Walking a nanobody across the helical face of a STAS domain

The target is a STAS domain-containing protein from the Cyanobacteriota/Melainabacteria group, and the sequence used here may be only one domain of it. STAS domains are small folds best known from bacterial anti-sigma factor antagonists and from sulfate transporters.

Target sequence: MNLCLTNLKKNISLLKPVKSGNRDINCLIAQIKLLISESLDKNIILDLTEINFLDCIKVSAIIGTYHFLDLNNKKIYIIVGNKEVKDSIKTLSFDNIEIIYSRNNIALESIA

The site lies mostly on helices. One stretch runs from I57 to L69 and continues into a loop at D70 and L71. A second comprises T91 and L92, followed by the loop residues S93 and F94, and K33 and S37 come from another helical part. Much of this surface is greasy: A61, I62, F68, L69, L92 and F94 offer little but hydrophobic contact. Polar chances are fewer, among them the charges of K33, K58 and D70 and the backbone itself.

The binder is a nanobody, a single antibody domain that reaches its target mainly through three loops, CDR1, CDR2 and CDR3. Residues are numbered sequentially along the chain, not by an antibody scheme.

Starting binder: QVQLVESGGGLVQAGGSLRLSCAASGYTSSIFIMGWFRQAPGKEREGVAAMFLSLGITLYADSVKGRFTISRDKGKNTVYLQMDSLKPEDTATYYCAALARLPDGSSRIHWGQGTQVTVSS

Predicted structure:
Amino acid sequence: MNLCLTNLKKNISLLKPVKSGNRDINCLIAQIKLLISESLDKNIILDLTEINFLDCIKVSAIIGTYHFLDLNNKKIYIIVGNKEVKDSIKTLSFDNIEIIYSRNNIALESIA
Amino acid sequence: QVQLVESGGGLVQAGGSLRLSCAASGYTSSIFIMGWFRQAPGKEREGVAAMFLSLGITLYADSVKGRFTISRDKGKNTVYLQMDSLKPEDTATYYCAALARLPDGSSRIHWGQGTQVTVSS
């Protein structure tokens, strides 16, 4: 899975992983952590709408826990395409993490 | 209200081990992350280890990975930090922290009082 930051607007970057059949989820998480840490932008959009249900929950929990440990001032928006995923991880909506349910790209425009 | 009580700090020689515990009390059903932070004199407070309680997911700072282990009692909101192969640079005040959802729907980090860990060379 080739993952990179995409600048949407000044101070806003997008990460949108896509499903790869045999991609290691731990490798994906490490890439996400690295790209977030390297960004100078204070707003990071992590779009998980193409990631399966269980992986979405795991990625969100790990990134949220890492953000808790890091205590940085970045705001992370986690976008999910499944309402049951949002309900399962809504506890992660704290401080500078927001969970957004979206069937399409409307949520990205409201952020930007 | 969530209250956190740390214990297990002390003085230990380099290469030694200590085990910290943090017991949460009060409105504990709302806690979903617990972790450990530390602050050495003249430095910023830094994260050490944390656990997402419902899934048992653990994360560690790079400086302690492989030496420290966070764990919990099953069914309780008590977490432990097993610290092995301690180094003088691990000397700090260690704080337990919990992220809990308040009744109004907001979330807040709750902090313990801190426990001193001193590693002598």
């Amino acid at each position: 899975m080739n993952l990179c930051l995409t600048n949407l607007k000044k101070n806003i970057s997008l990460l949108k992983p896509v499903k790869s059949g045999n991609r290691d989820i731990n490798c994906l998480i490490a890439q996400i952590k690295l790209l977030i840490s390297e960004s100078l932008d204070k707003n990071i959009i992590l779009d998980l709408t193409e990631i399966n249900f269980l992986d979405c929950i795991k990625v969100s929990a790990i990134i949220g826990t890492y953000h808790f440990l890091d205590l940085n001032n970045k705001k992370i928006y986690i976008i999910v395409g499944n309402k049951e995923v949002k309900d399962s991880i809504k506890t992660l909506s704290f401080d500078n993490i927001e969970i957004i349910y979206s069937r399409n790209n409307i949520a990205l425009e409201s952020i930007a | 209200q969530v209250q956190l009580v740390e214990s297990g700090g002390g003085l230990v020689q380099a290469g030694g081990s200590l085990r910290l515990s943090c017991a949460a009390s009060g409105y504990t059903s709302s806690i979903f992350i617990m972790g450990w932070f530390r602050q050495a004199p003249g430095k910023e407070r830094e994260g050490v280890a944390a656990m997402f309680l419902s899934l048992g997911i653990t994360l560690y700072a790079d400086s302690v990975k492989g030496r420290f282990t966070i764990s919990r009692d099953k069914g309780k909101n008590t977490v432990y930090l097993q610290m092995d192969s301690l180094k003088p640079e691990d000397t700090a005040t260690y704080y337990c922290a919990a992220l809990a959802r308040l009744p109004d729907g907001s979330s807040r980090i709750h902090w313990g009082q801190g426990t001193q860990v001193t590693v002598s060379s």

In the starting model, F32 and I33 of CDR1, A50, F52, I57 and L59 of CDR2, and L99, R101, S107 and I109 of CDR3 all touch the target, helped by the framework residues F37 and W111. F68 of the target is the hub, meeting I33, F37, A50, L99 and I109. Every structure and every outcome below is computed by a prediction model; none has been tested in the laboratory. Each mutant is compared with the template, the best design up to that point.

The first mutant carries a single substitution in CDR2, A to I at position 50. It is predicted to bind far worse, so the template stays as it is. A50 is a small residue resting against F68 and L69 of the target. With isoleucine there, the model no longer settles on a reliable placement, so no new contacts can be read. A likely reason is size: the larger side chain may not fit where alanine does.

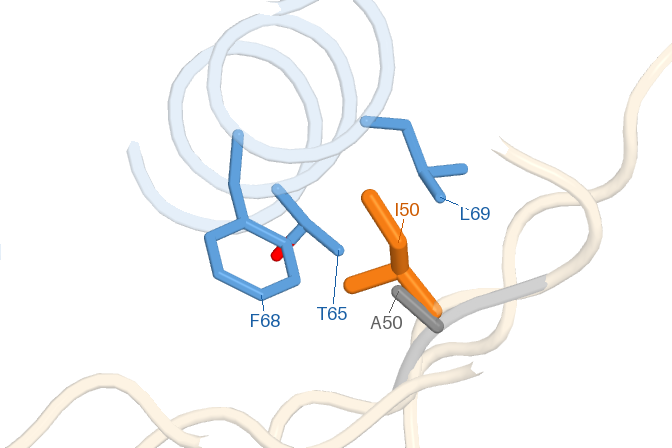
Close-up of A50I laid onto the template's pose, with the old side chain gray, the new one orange, and target residues T65, F68 and L69 blue. In every panel, a dashed line is a polar contact in that particular model; the text follows the consensus of the predictions, so the two can differ.

The next mutant has two substitutions, I to F at position 57 in CDR2 and I to L at position 109 in CDR3. It underperforms the template by a wide margin in silico and is set aside. In the template, I57 touches I62 of the target and I109 touches F68. Neither contact can be traced in the mutant, whose predicted pose is unreliable. All these side chains are hydrophobic, so polarity is not the issue, and the pair does not reveal which change does the harm.

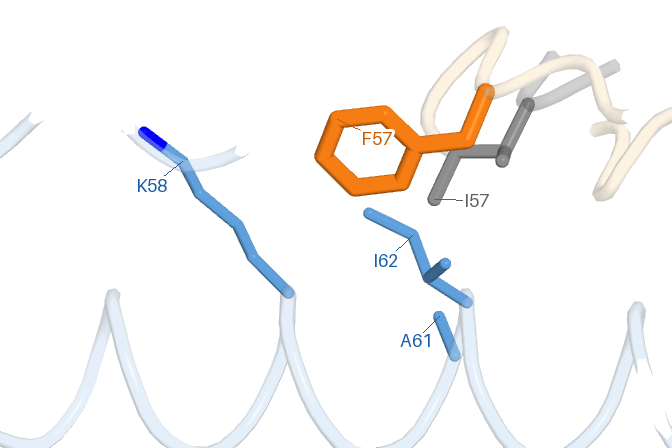
Close-up of I57F with target residues K58, A61 and I62.

At position 52 in CDR2, the substitution is F to E, an aromatic ring traded for a negative charge. The mutant runs level with the template in silico, and the template is kept. F52 lies against A61 and L92 of the target; E52 keeps A61 but loses L92. The contacts do not explain why this costs nothing overall, though they suggest the ring is not essential in this template.

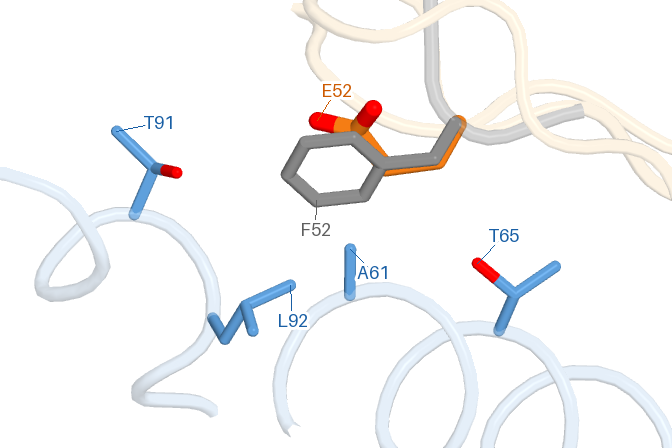
Close-up of F52E with target residues A61, T65, T91 and L92.

Two neighbours in CDR3 change together in the following mutant: L to I at position 99 and R to L at position 101. It is predicted to bind far worse, and neither substitution is carried forward. L99 sits between F68 and F94 of the target, while R101 rests on T91. Once both are replaced, the model gives no dependable pose. The arginine's charge is gone and the leucine's shape has changed, but the blame cannot be divided between them.

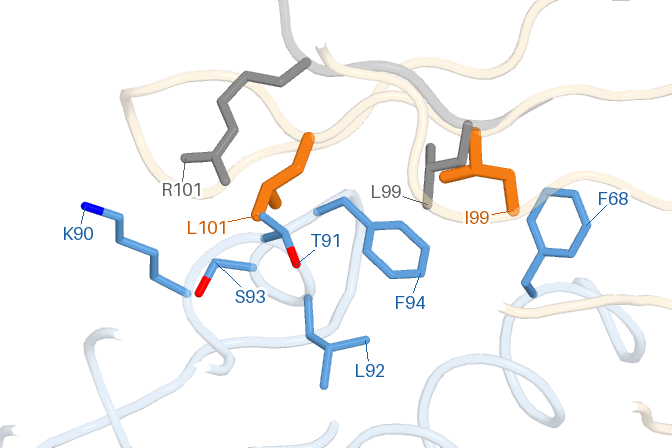
Close-up of L99I and R101L laid onto the template's pose, with target residues F68, K90, T91, L92, S93 and F94.

Position 59, at the end of CDR2, now goes from L to D. The result is a near tie with the template in silico, so L59 remains. The leucine touches I62, T65 and Y66 of the target. The aspartate holds on to Y66 and forms a salt bridge with K33, but gives up I62 and T65, and the binder's I33 also loses T65. Opposite charges attract, so the new salt bridge plausibly offsets the lost hydrophobic contact.

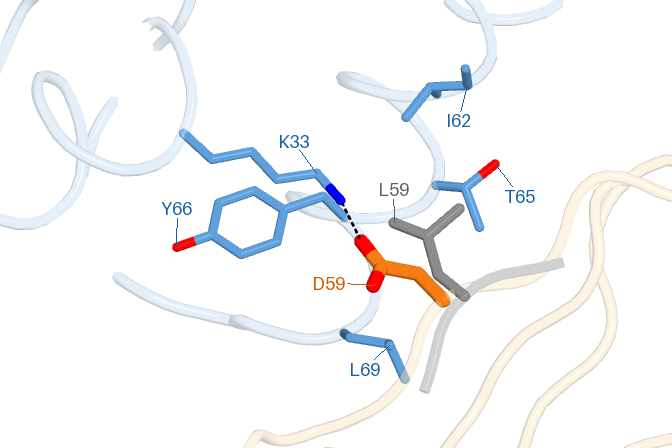
Close-up of L59D with target residues K33, I62, T65, Y66 and L69.

In CDR1, the substitution is I to L at position 33. This mutant is predicted to bind worse than the template, which is retained. I33 touches T65 and F68 of the target, and with leucine the predicted placement becomes too uncertain to read. The two side chains are equally greasy and alike in size, differing only in where they branch, so shape may matter here.

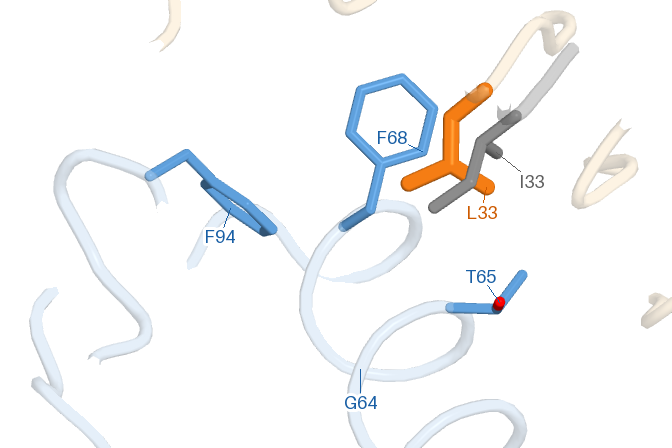
Close-up of I33L with target residues G64, T65, F68 and F94.

The next mutant places a charge in CDR3, I to R at position 109. It outperforms the template in silico and becomes the new template, so R109 is carried forward. I109 had only hydrophobic contact with F68 of the target. R109 still lies against F68 and adds a hydrogen bond from its side chain to that residue's backbone. Arginine is long enough to offer both greasy contact and polar bonding, which probably accounts for the gain.

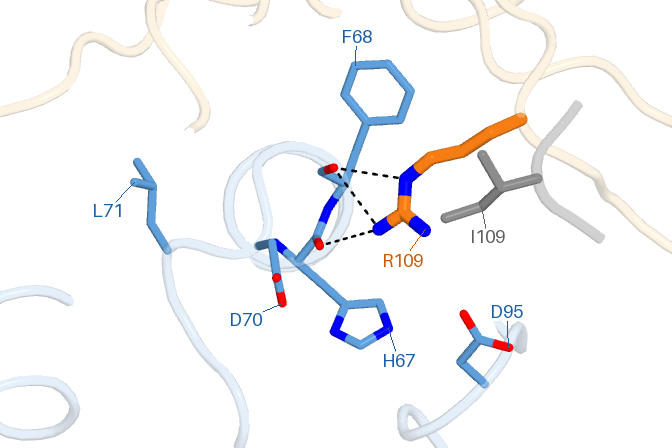
Close-up of I109R with target residues H67, F68, D70, L71 and D95.

Working from the R109 template, another mutant combines A to L at position 50 with R to H at position 101. It is predicted to bind far worse, and the template does not change. A50 touches F68 and L69 of the target and R101 touches T91, but the mutant has no trustworthy pose in which to look for replacements. Leucine is much bulkier than alanine, which fits the idea of limited room at 50, though the histidine may share the blame.

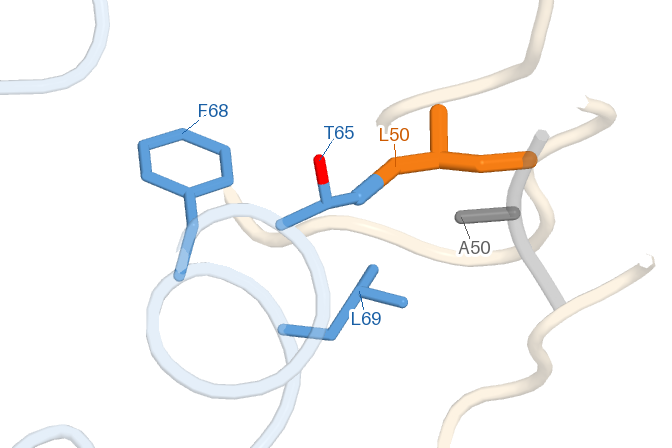
Close-up of A50L with target residues T65, F68 and L69.

Position 50 is then tried alone with an aromatic residue, A to Y. The mutant falls far behind the template in silico and is dropped. Alanine's contacts with F68 and L69 of the target give way to a model with no settled interface. Tyrosine could in principle stack on F68, but its bulk is probably too much for this spot.

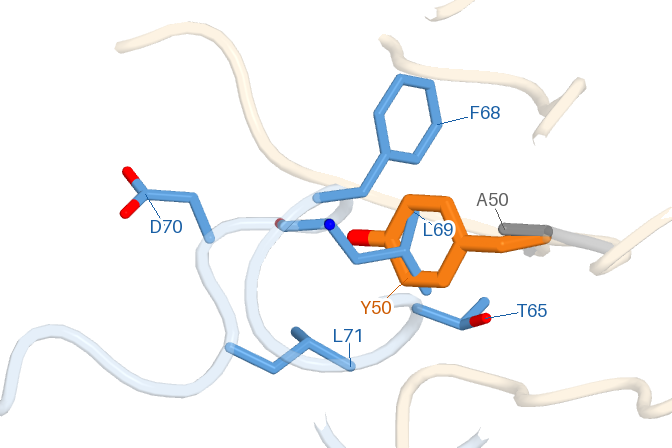
Close-up of A50Y laid onto the template's pose, with target residues T65, F68, L69, D70 and L71.

Next come two CDR3 substitutions, L to G at position 102 and R to I at position 109, the second restoring the starting residue. The mutant is predicted to bind worse, so L102 and R109 both stay. Residue 102 has no steady contact with the target either before or after. I109 still touches F68 but lacks the arginine's hydrogen bond to its backbone, and R101 loses T91. The missing hydrogen bond is a reasonable suspect, although glycine's flexibility could also contribute.

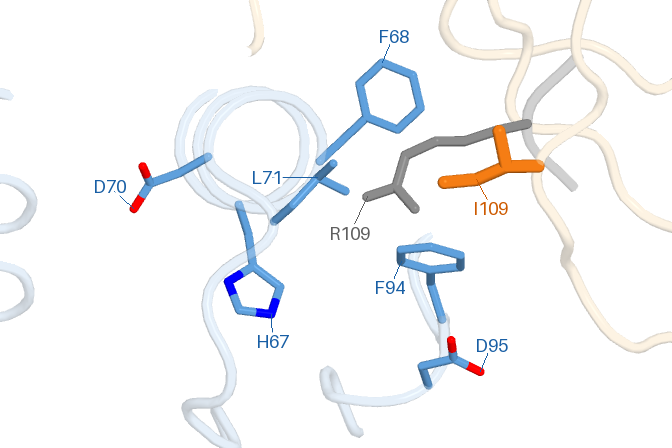
Close-up of R109I with target residues H67, F68, D70, L71, F94 and D95.

The following mutant returns to position 59 with a subtle substitution, L to I. It is predicted to bind better than the template and replaces it, so I59 now joins R109. Leucine touched I62, T65 and Y66 of the target; isoleucine keeps T65 and Y66 and exchanges I62 for L69. Elsewhere, the binder's L55 gains contact with K58. Greasiness is essentially unchanged, so the benefit probably comes from the shape of the side chain.

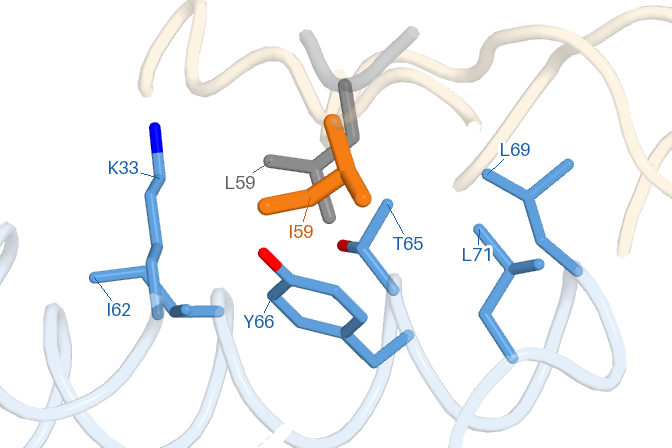
Close-up of L59I with target residues K33, I62, T65, Y66, L69 and L71.

On this updated template, A to Y at position 50 is paired with I to M at position 57. The mutant is predicted to bind far worse, and neither substitution is kept. A50 touches F68 and L69 of the target, and I57 touches K58 and I62; no credible pose shows where the new residues would go. Tyrosine at 50 has already failed alone in the earlier template, so its size is a likely contributor, while methionine's share stays unknown.

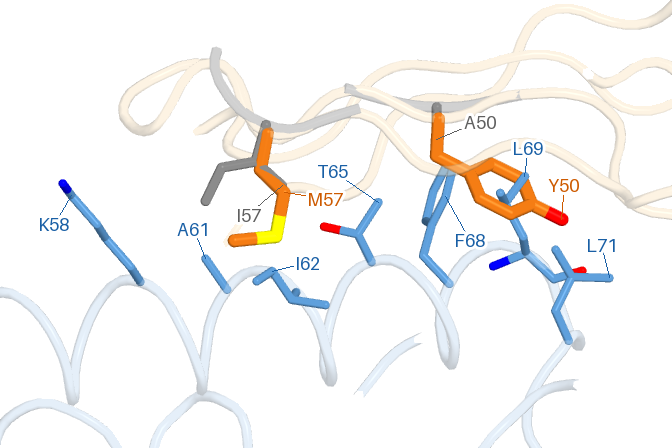
Close-up of A50Y and I57M laid onto the template's pose, with target residues K58, A61, I62, T65, F68, L69 and L71.

Position 109 is tested again with R to N. This mutant underperforms severely in silico, and R109 stays. In the current template, R109 touches F68 of the target, hydrogen-bonds to its backbone and forms a salt bridge with D70. N109 makes only marginal contact with F68. The binder's L55 and A97 also lose K58 and F68 respectively. Asparagine is polar but short and uncharged, so it probably cannot replace either the reach or the charge.

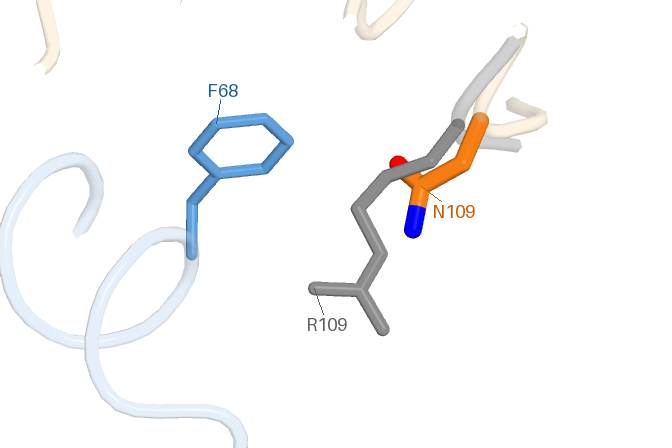
Close-up of R109N, with the old binder laid onto the new pose and target residue F68.

Another double mutant pairs I to L at position 59 with R to T at position 109. It is predicted to bind far worse, leaving the template unchanged. L59 regains I62 of the target and keeps T65 and Y66, but loses L69. T109 still touches F68 without the arginine's hydrogen bond or its salt bridge to D70. The binder's F37 gains L71, whereas L55 loses K58 and A97 loses F68. Losing the charge at 109 probably hurts, but both positions changed.

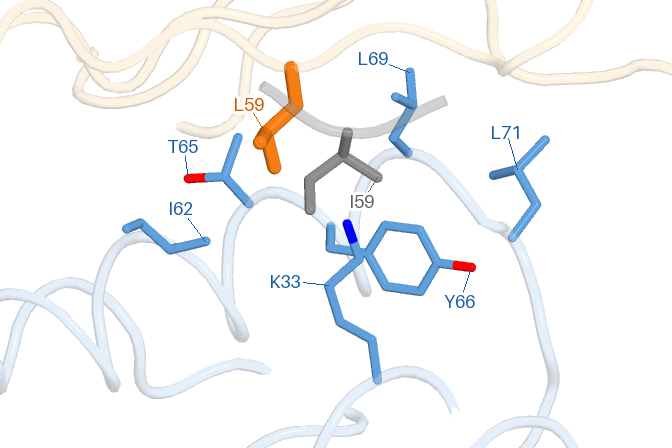
Close-up of I59L with target residues K33, I62, T65, Y66, L69 and L71.

Position 52 comes up once more, this time with F to G. The mutant is predicted to bind worse, and F52 is retained. In this template the phenylalanine touches A61 of the target, while glycine, with no side chain, has only a faint contact with T65. I57 of the binder picks up A61, but R109 loses its salt bridge with D70. Removing the side chain altogether appears to cost more than exchanging it for glutamate did in the starting template.

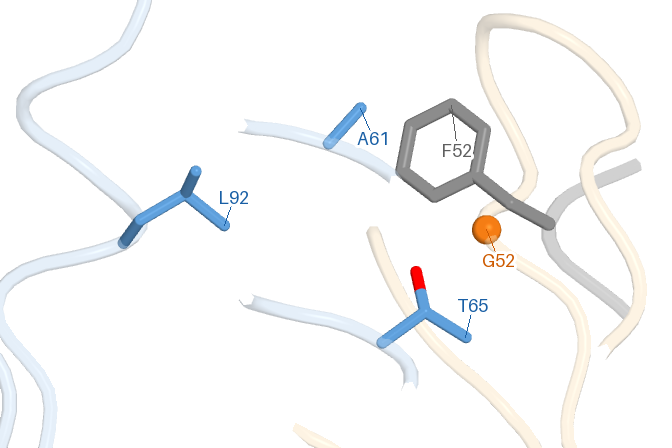
Close-up of F52G with target residues A61, T65 and L92.

At position 50, the next substitution is A to D. The mutant does far worse than the template in silico, and A50 remains. Alanine's contacts with F68 and L69 of the target cannot be recovered from the uncertain model. Aspartate is larger than alanine and also brings a negative charge towards two greasy residues, a poor chemical match that likely explains the drop.

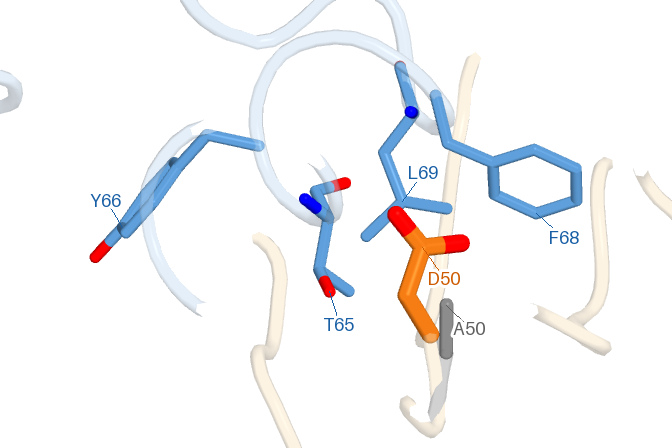
Close-up of A50D laid onto the template's pose, with target residues T65, Y66, F68 and L69.

The substitution R to I at position 109 is now made by itself. It is predicted to bind worse, so the arginine stays. I109 touches F68 and F94 of the target, one more hydrophobic partner than before, but the hydrogen bond to the F68 backbone and the salt bridge with D70 disappear. Contacts from L55 to K58 and from A97 to F68 go too. With L102 untouched, this mutant supports the view that the arginine's polar bonds matter.

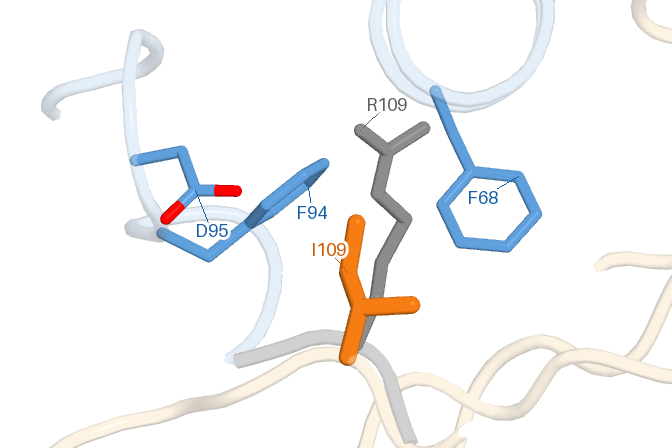
Close-up of R109I, with the old binder laid onto the new pose and target residues F68, F94 and D95.

Two loops change at once in the next mutant, I to F at position 33 in CDR1 and R to M at position 109 in CDR3. It is predicted to bind far worse, and both substitutions are discarded. I33 touches T65 and F68 of the target, and R109 supplies its usual contact, hydrogen bond and salt bridge. None of this can be followed in the mutant, which lacks a reliable pose. Methionine is long but uncharged, a plausible weakness, yet phenylalanine's effect cannot be separated from it.

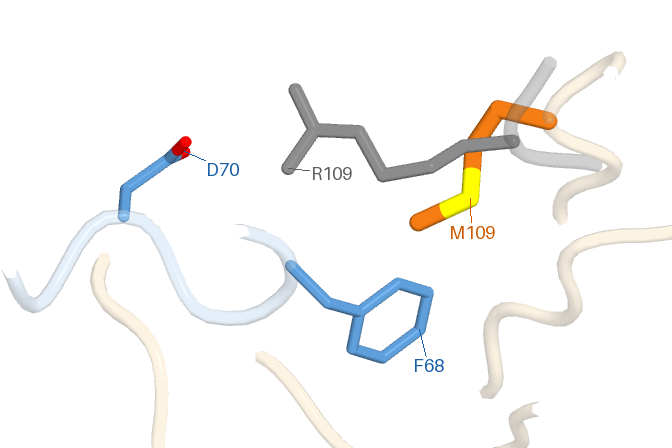
Close-up of R109M laid onto the template's pose, with target residues F68 and D70.

The following mutant joins I to W at position 33 with A to S at position 97 in CDR3. It outperforms the template in silico, so W33 and S97 are both carried forward. W33 keeps T65 and F68 of the target, adds G64, L92 and F94, and hydrogen-bonds to T65. S97 has only a slight contact with F68, where A97 had a firmer one. R101 gains hydrogen bonds to the backbone of T91 and S93, while R109 loses its salt bridge with D70. Tryptophan's large aromatic surface suits this greasy patch and probably helps, but the serine's part is not isolated.

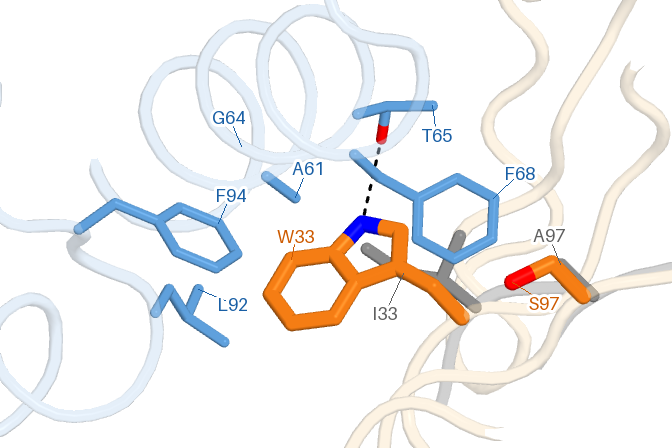
Close-up of I33W and A97S with target residues A61, G64, T65, F68, L92 and F94.

That mutant is the overall best. It differs from the starting binder by W33, I59, S97 and R109, is predicted to bind far better than it, and has a confidently modelled interface.

Final binder: QVQLVESGGGLVQAGGSLRLSCAASGYTSSIFWMGWFRQAPGKEREGVAAMFLSLGITIYADSVKGRFTISRDKGKNTVYLQMDSLKPEDTATYYCSALARLPDGSSRRHWGQGTQVTVSS

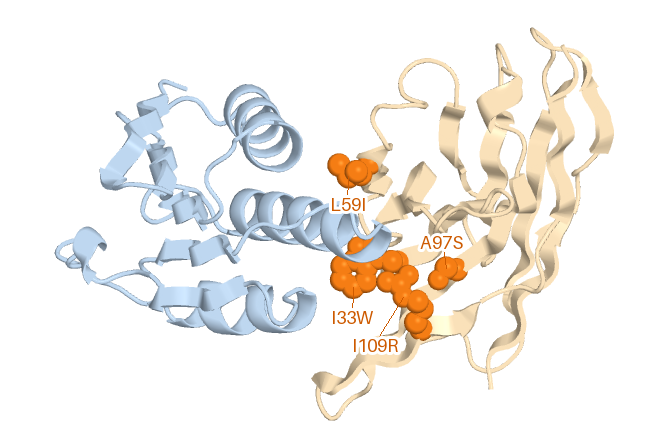
The whole final complex, with the target pale blue, the binder pale orange, and the side chains that differ from the start shown as orange spheres.

Taken together, the predictions favor a binder that covers the target's greasy patch and adds a few well-placed polar bonds. Position 50 needs to stay small. Alanine fits against F68 and L69, and isoleucine, tyrosine and aspartate each do far worse alone, so avoid both bulk and charge there. Position 109 favors arginine, which combines contact with F68 and a hydrogen bond to its backbone. Isoleucine and asparagine are worse on their own, and threonine and methionine fail in pairs. The salt bridge with D70 looks helpful but not indispensable, since the final model lacks it.

Position 33 favors a broad aromatic side chain in the form of tryptophan, reaching from G64 to F94, although it was tried only together with serine at 97. Leucine is worse there, and phenylalanine failed only alongside a change at 109, so aromaticity alone is no guarantee. Position 59 favors isoleucine against T65, Y66 and L69; aspartate, paired with K33, merely matched the original leucine. Position 52 should keep a side chain: glycine is worse, while glutamate held level in the starting template.

Advice on the remaining contacts is more cautious. I57 on K58 and I62, L99 on F68 and F94, and R101 at T91 and S93 all appear in the final interface, but each was changed only alongside another residue. Keeping them is the safer choice, and testing them one at a time would show how much each contributes.